Client: What is the target, and where is the site?

Consultant: It is an actinomycete RNA polymerase sigma factor of the sigma-70 family. The site spans several helices and a loop, mixing hydrophobic and charged residues.

Client: The target sequence is: MNRQPADFGTFYLQSRDGCLRAVYGTVGNLSLAEELVAEGFARAFASWRKVSVHPAPGAWVVRTALNLHISWWRRRRHETAWDQRFDRLDQAPAEPPLDAHVLAAVKALPLRQREVIALRVFMDLDTQDTAQALGIAPGTVKAHLSRAMATLRNELAARLIEEESR

The starting nanobody, numbered sequentially along its chain, is: QVQLVESGGGLVQPGGSLRLSCAASGFFFEFYDMYWVRQAPGKGPEWLSHMFALVGPAKYTDSVKGRFTISRDNAKNTLYLQMNSLKPDDTAVYYCVARMPVFPNRLYWGQGTQVTVSS

Consultant: All structures and outcomes here are computed, not measured. Each mutant is compared with the baseline, the best design so far.

Client: What does P57R do in CDR2?

Consultant: It is predicted to strengthen binding and becomes the baseline. Arginine keeps proline's contact with target Leu160, while the pose shifts and binder Tyr32 gains a hydrogen bond to target Asp124. The benefit may be indirect.

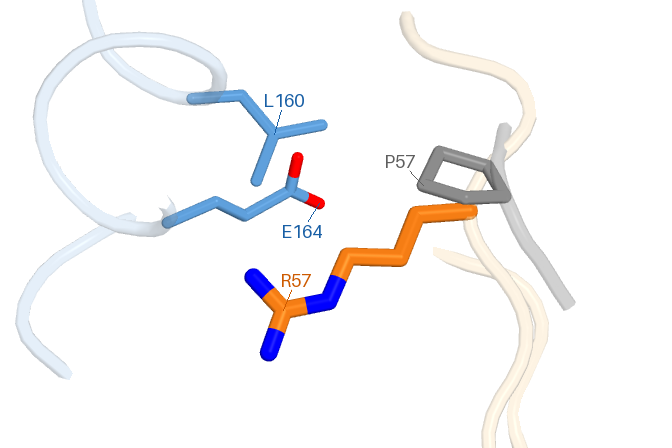
P57R near target Leu160 and Glu164, with old side chains gray, new ones orange and target residues blue. Each close-up shows one of several predicted models, with close polar atoms joined by dashes; the text goes by what most predictions agree on, which may be fewer bonds.

Client: And Y32F/D33K in CDR1?

Consultant: The mutant is far less likely to bind, by the model, and has no reliable pose. Lysine removes a like-charge pairing with target Asp99, but phenylalanine lacks the hydroxyl for bonding to target Asp124. Either replacement could be responsible.

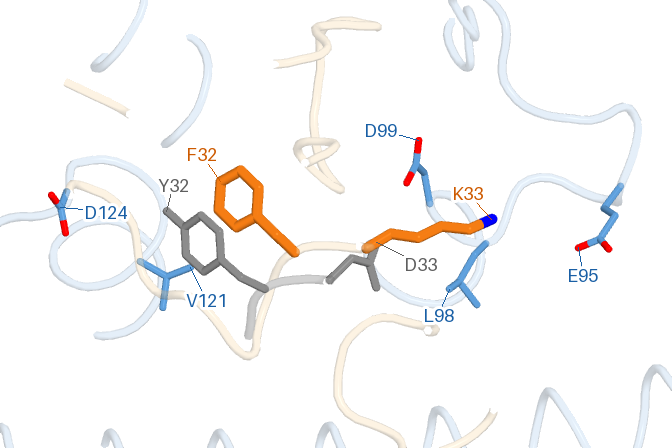
Y32F/D33K with target Asp99 and Asp124.

Client: What about G26R/L54F/R57S?

Consultant: Predicted binding is essentially unchanged, so the baseline stays. In CDR2, Phe54 adds target Val102 and Arg153 to leucine's contacts, but Ser57 only grazes target Leu160, and the Tyr32 hydrogen bond goes. Gains and losses may cancel, while CDR1's Arg26 stays peripheral.

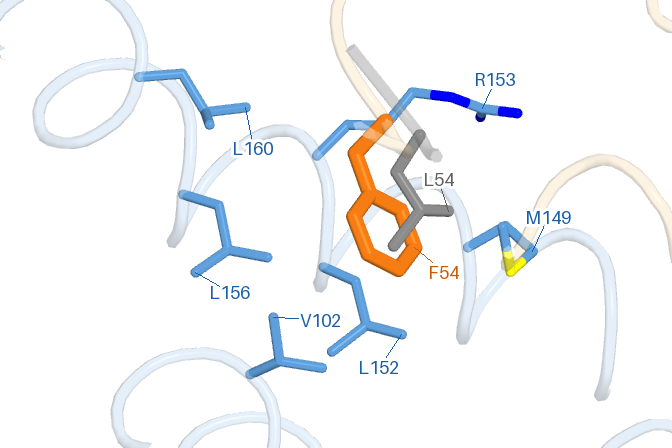
L54F among target Val102, Met149, Leu152, Arg153 and Leu156.

Client: How does F31M/R106L fare?

Consultant: This pair is predicted to strengthen binding and is kept. In CDR1, Met31 retains target Val121, Met149 and Leu152, giving up Val102 and Phe122. In CDR3, Leu106 still touches target Arg21 without arginine's like charge, which may outweigh losing a salt bridge to target Asp124.

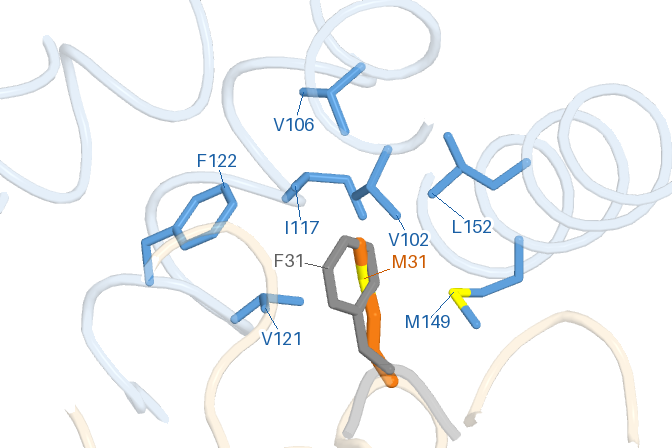
F31M beside target Val121, Phe122, Met149 and Leu152.

Client: What happens with Y32V/Y35F/F52M/R57N?

Consultant: Binding is predicted to weaken sharply, with no dependable pose. In the baseline, Tyr32 hydrogen-bonds to target Asp124 and the Val121 backbone, Tyr35 bonds to target Glu95, Phe52 rests on target Pro96 and Leu98, and Arg57 pairs with target Glu164. Stripping those hydroxyls and that charge together plausibly costs too much.

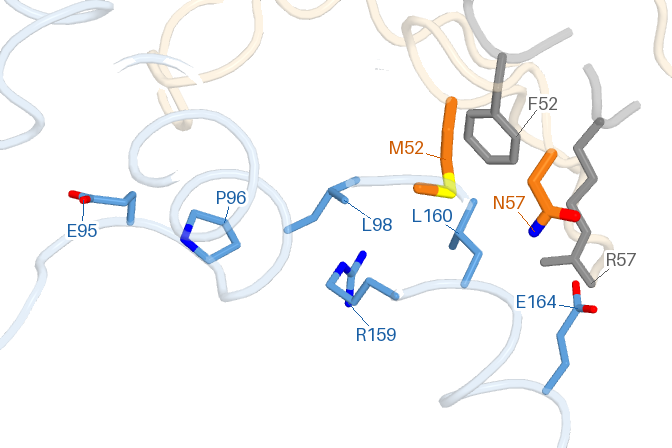
F52M/R57N near target Pro96, Leu98, Leu160 and Glu164.

Client: And P101A/V102G/N105F in CDR3?

Consultant: By the model, it is more likely to bind, and it becomes the baseline. Asn105 touches target Gln91, whereas Phe105 reaches a hydrophobic patch of target Leu20, Tyr24, Leu30 and Phe86. Ala101 moves from target Val121 to Val102, and Gly102 sheds valine's packing but keeps the backbone hydrogen bond to target Asp99. The smaller residues may help the ring settle, though no replacement is isolated.

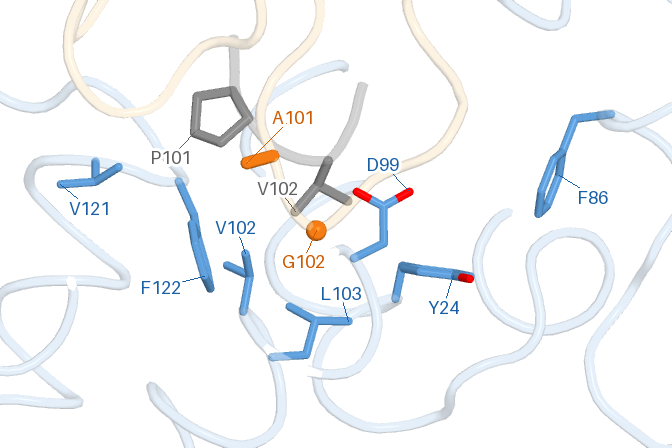
P101A/V102G with target Tyr24, Asp99, Val102 and Val121.

Client: What does L54Y/G102N give?

Consultant: A large predicted weakening of binding, and no trustworthy pose. Leu54 lies against target Leu152, Arg153 and Leu156. Phenylalanine is tolerated there in an earlier mutant, so tyrosine's hydroxyl, or asparagine disturbing the backbone bond to target Asp99, is a likelier cause than the ring alone.

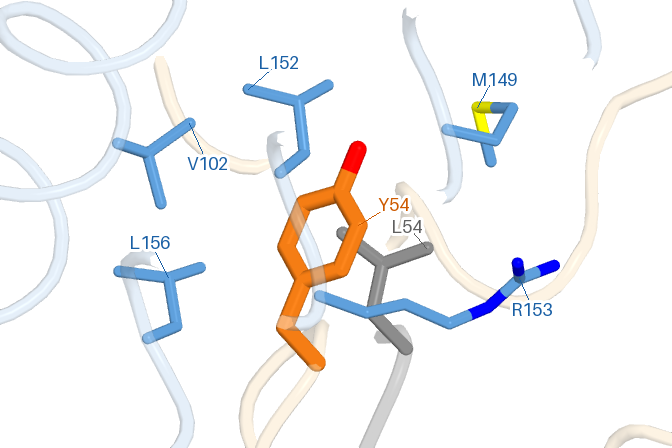
L54Y beside target Leu152, Arg153 and Leu156.

Client: How about H50K/R99K/A101F/F103Y?

Consultant: The model finds it much less likely to bind and cannot place it reliably. Ala101 sits against target Val102, and Phe103 among target Arg21, Tyr24, Leu103 and Phe122, so extra bulk may crowd both. Lys99 could also alter the salt bridge to target Asp99, while CDR2's His50 has little contact to lose.

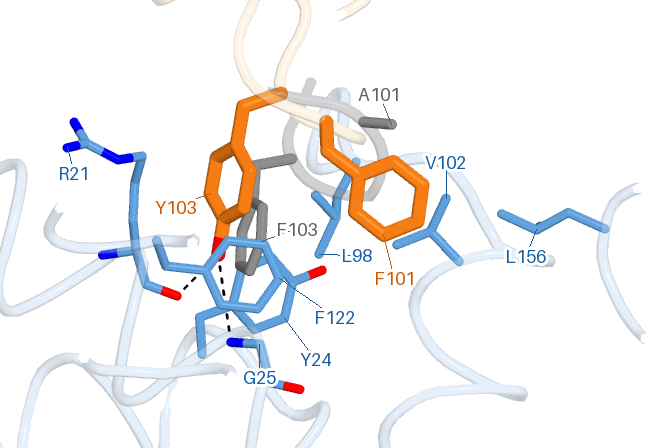
A101F/F103Y with target Arg21, Tyr24, Val102 and Phe122.

Client: And P104T alone?

Consultant: That replacement is predicted to weaken binding greatly. Proline lies against target Tyr24 and Phe86, whereas threonine leaves both and just brushes target Asp99. Proline probably supplies both a nonpolar surface and a rigid turn in CDR3.

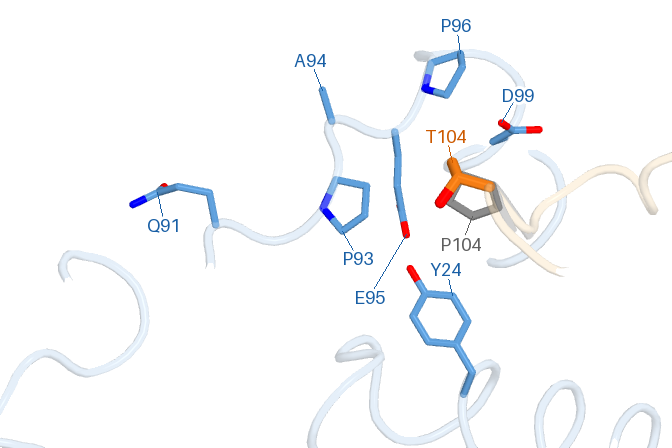
P104T with target Tyr24 and Asp99.

Client: What about G102F/P104G?

Consultant: Predicted binding weakens drastically, and no clear pose emerges. Glycine removes the proline ring from target Tyr24 and Phe86, consistent with the threonine result. Phe102 may also crowd the backbone bond to target Asp99.

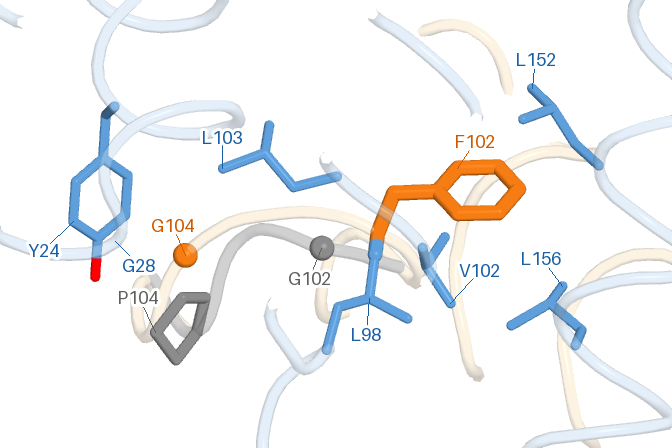
G102F/P104G near target Tyr24, Val102 and Leu103.

Client: Where does A101S/F105I/Y108Q land?

Consultant: It is less likely to bind, by the model. Ser101 still touches target Val102, but Ile105 keeps only Leu30 of the hydrophobic patch and picks up target Arg88. Gln108 loses tyrosine's hydrogen bonds to target Asp17 and Arg21. Both aromatic residues seem to offer reach their replacements lack.

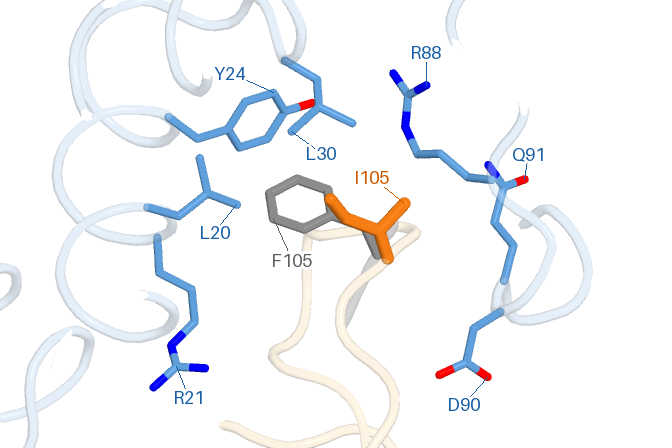
F105I with target Leu20, Tyr24, Leu30 and Arg88.

Client: And M31V/F52W/R99T/F105T?

Consultant: These are predicted to weaken binding severely, leaving the pose uncertain. Threonines can neither form Arg99's salt bridge to target Asp99 nor cover Phe105's patch. Val31 shortens a side chain touching target Val121 and Met149, and Trp52 enlarges one without steady contact. Their effects cannot be separated.

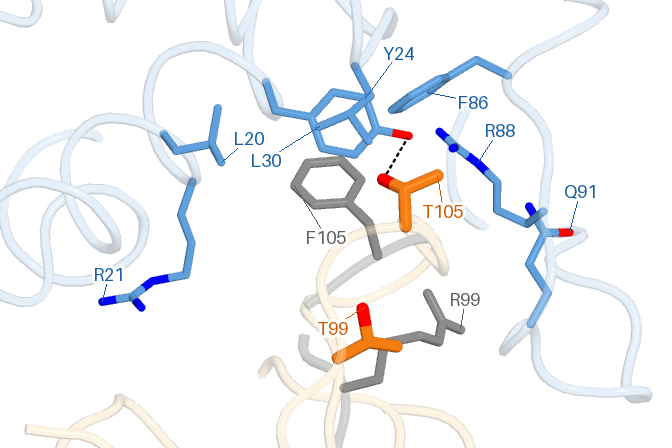
R99T/F105T near target Leu20, Tyr24, Leu30 and Phe86.

Client: What comes of F28W/K59R/F103I/Y108R?

Consultant: Binding is predicted to weaken. CDR1's Trp28 adds target Arg120 to its contacts, but Ile103 loses target Leu103 and Phe122. Arg108 trades tyrosine's hydrogen bonds for a salt bridge to target Asp124 and a like charge near target Arg21. With Arg59 off the interface, the CDR3 replacements are the likelier cause.

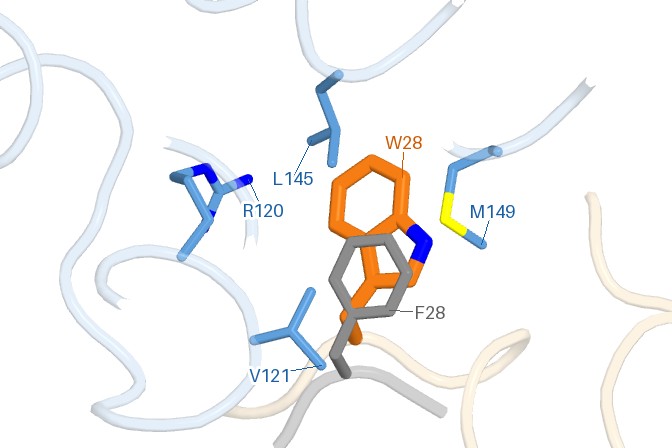
F28W with target Arg120, Val121, Leu145 and Met149.

Client: How does R57V/F105Q compare?

Consultant: By the model, it is far less likely to bind. Val57 keeps target Leu160 but loses the Glu164 salt bridge, though binder Lys59 picks that up. Polar Gln105 leaves the hydrophobic patch, and Pro104 loses target Tyr24, suggesting that Phe105 steadies its neighbors.

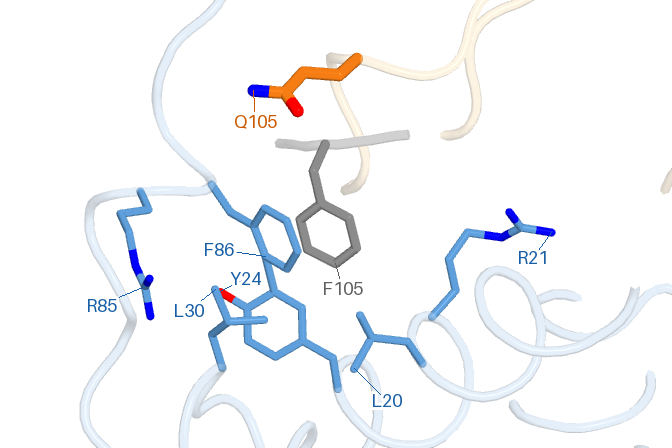
F105Q near target Leu20, Tyr24, Leu30 and Phe86.

Client: And D33S/M34I/L107D?

Consultant: Predicted binding holds about level, so the baseline stays. Ser33 turns a like-charge pairing with target Asp99 into a hydrogen bond, but binder Arg99 and Gly102 lose their bonds to that aspartate, perhaps offsetting the gain. Position 34 has no steady contact, and CDR3's position 107 only skims the target loop either way.

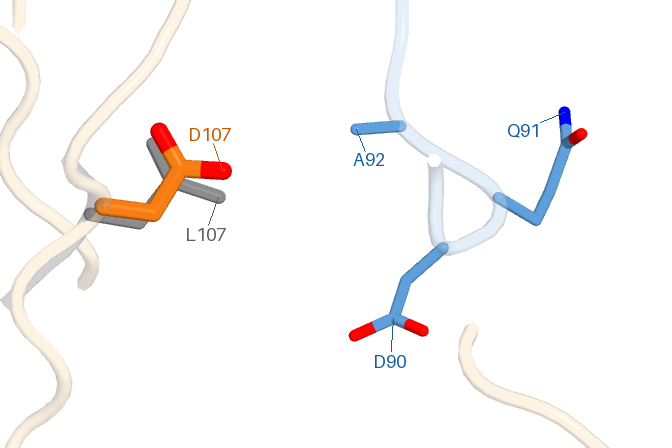
L107D beside target Asp90, Gln91 and Ala92.

Client: What about Y32G/F52Y/M100A/F103L?

Consultant: The model predicts much weaker binding and no convincing pose. Tyr32 and Phe52 now contribute little contact, but Met100 and Phe103 both press against target Arg21 and Phe122. Shrinking both probably hollows out the interface.

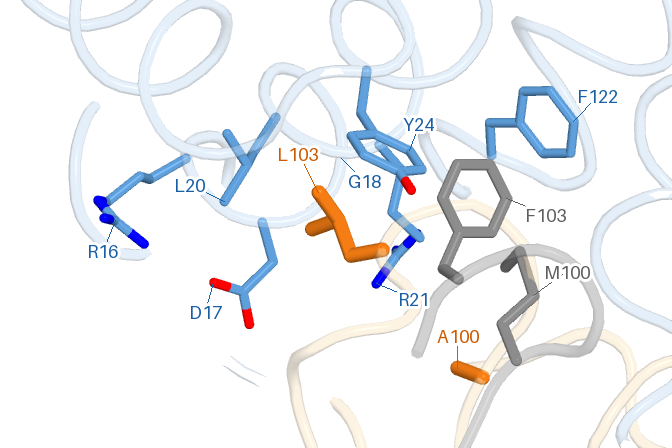
M100A/F103L overlaid on the baseline pose, with target Arg21, Tyr24 and Phe122.

Client: And F28Y/D33S/A58T/L107D?

Consultant: This mutant is predicted to strengthen binding and is kept. Tyr28 retains target Val121, Leu145 and Met149. Ser33 removes the negative charge near target Asp99, though neither it nor Thr58 makes steady contact, and Asp107 stays marginal. Elsewhere, Phe52 gains target Asp99 and Val102, Tyr35 bonds to the target Pro93 backbone, and Arg99 loses its salt bridge. Since D33S/L107D also appears in a neutral mutant, the contacts single out no cause.

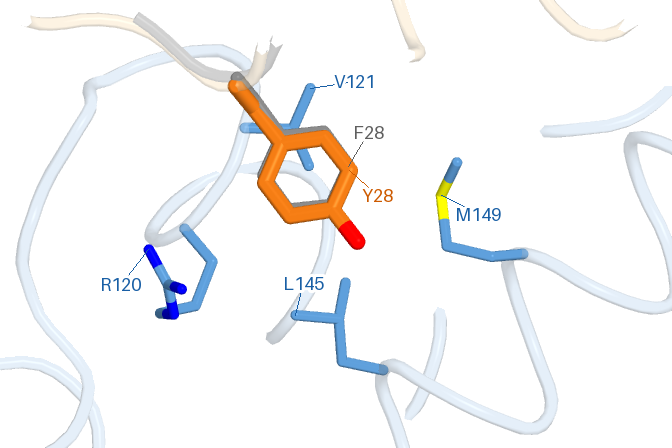
F28Y with target Val121, Leu145 and Met149.

Client: Which design is best overall?

Consultant: That last mutant, which is far more likely to bind than the start, by the model, and has a confidently predicted interface. It carries F28Y/F31M/D33S/P57R/A58T/P101A/V102G/N105F/R106L/L107D.

Its sequence is: QVQLVESGGGLVQPGGSLRLSCAASGFYFEMYSMYWVRQAPGKGPEWLSHMFALVGRTKYTDSVKGRFTISRDNAKNTLYLQMNSLKPDDTAVYYCVARMAGFPFLDYWGQGTQVTVSS

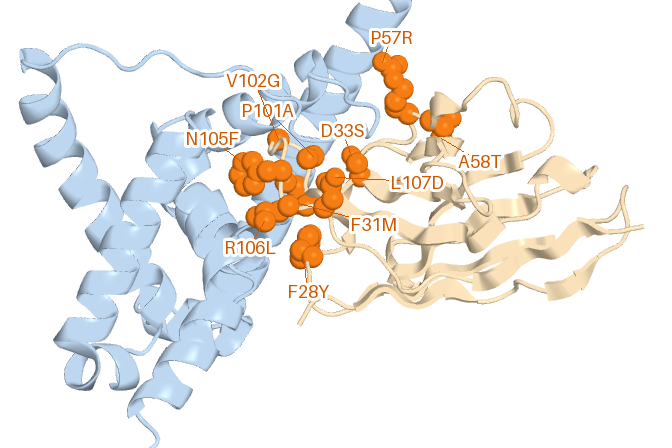
The final complex, with the target pale blue, the binder pale orange and side chains differing from the start as orange spheres.

Client: So what does this target want from a binder?

Consultant: The predictions favor a largely hydrophobic CDR3: Met100 and Phe103 against target Arg21 and Phe122, Pro104 on target Tyr24, and Phe105 on target Leu20, Tyr24 and Leu30. Small residues at 101 and 102 accompany these, and Tyr108 hydrogen-bonds to target Asp17 and Arg21.

They also favor an aromatic at binder position 28 and methionine at 31 against target Val121 and Met149, with Phe52 near target Leu98 and nonpolar residues at 54 and 55 along target Leu156. Binder Glu30 pairs with target Arg153, and Arg57 with target Glu95, Glu163 and Glu164.

The predictions argue against replacing Pro104, shrinking Met100, Phe103 or Phe105, putting large rings at 101 or 102, or placing positive charge beside target Arg21. Only the Pro104 warning rests on a single replacement; the others are inferred from combinations.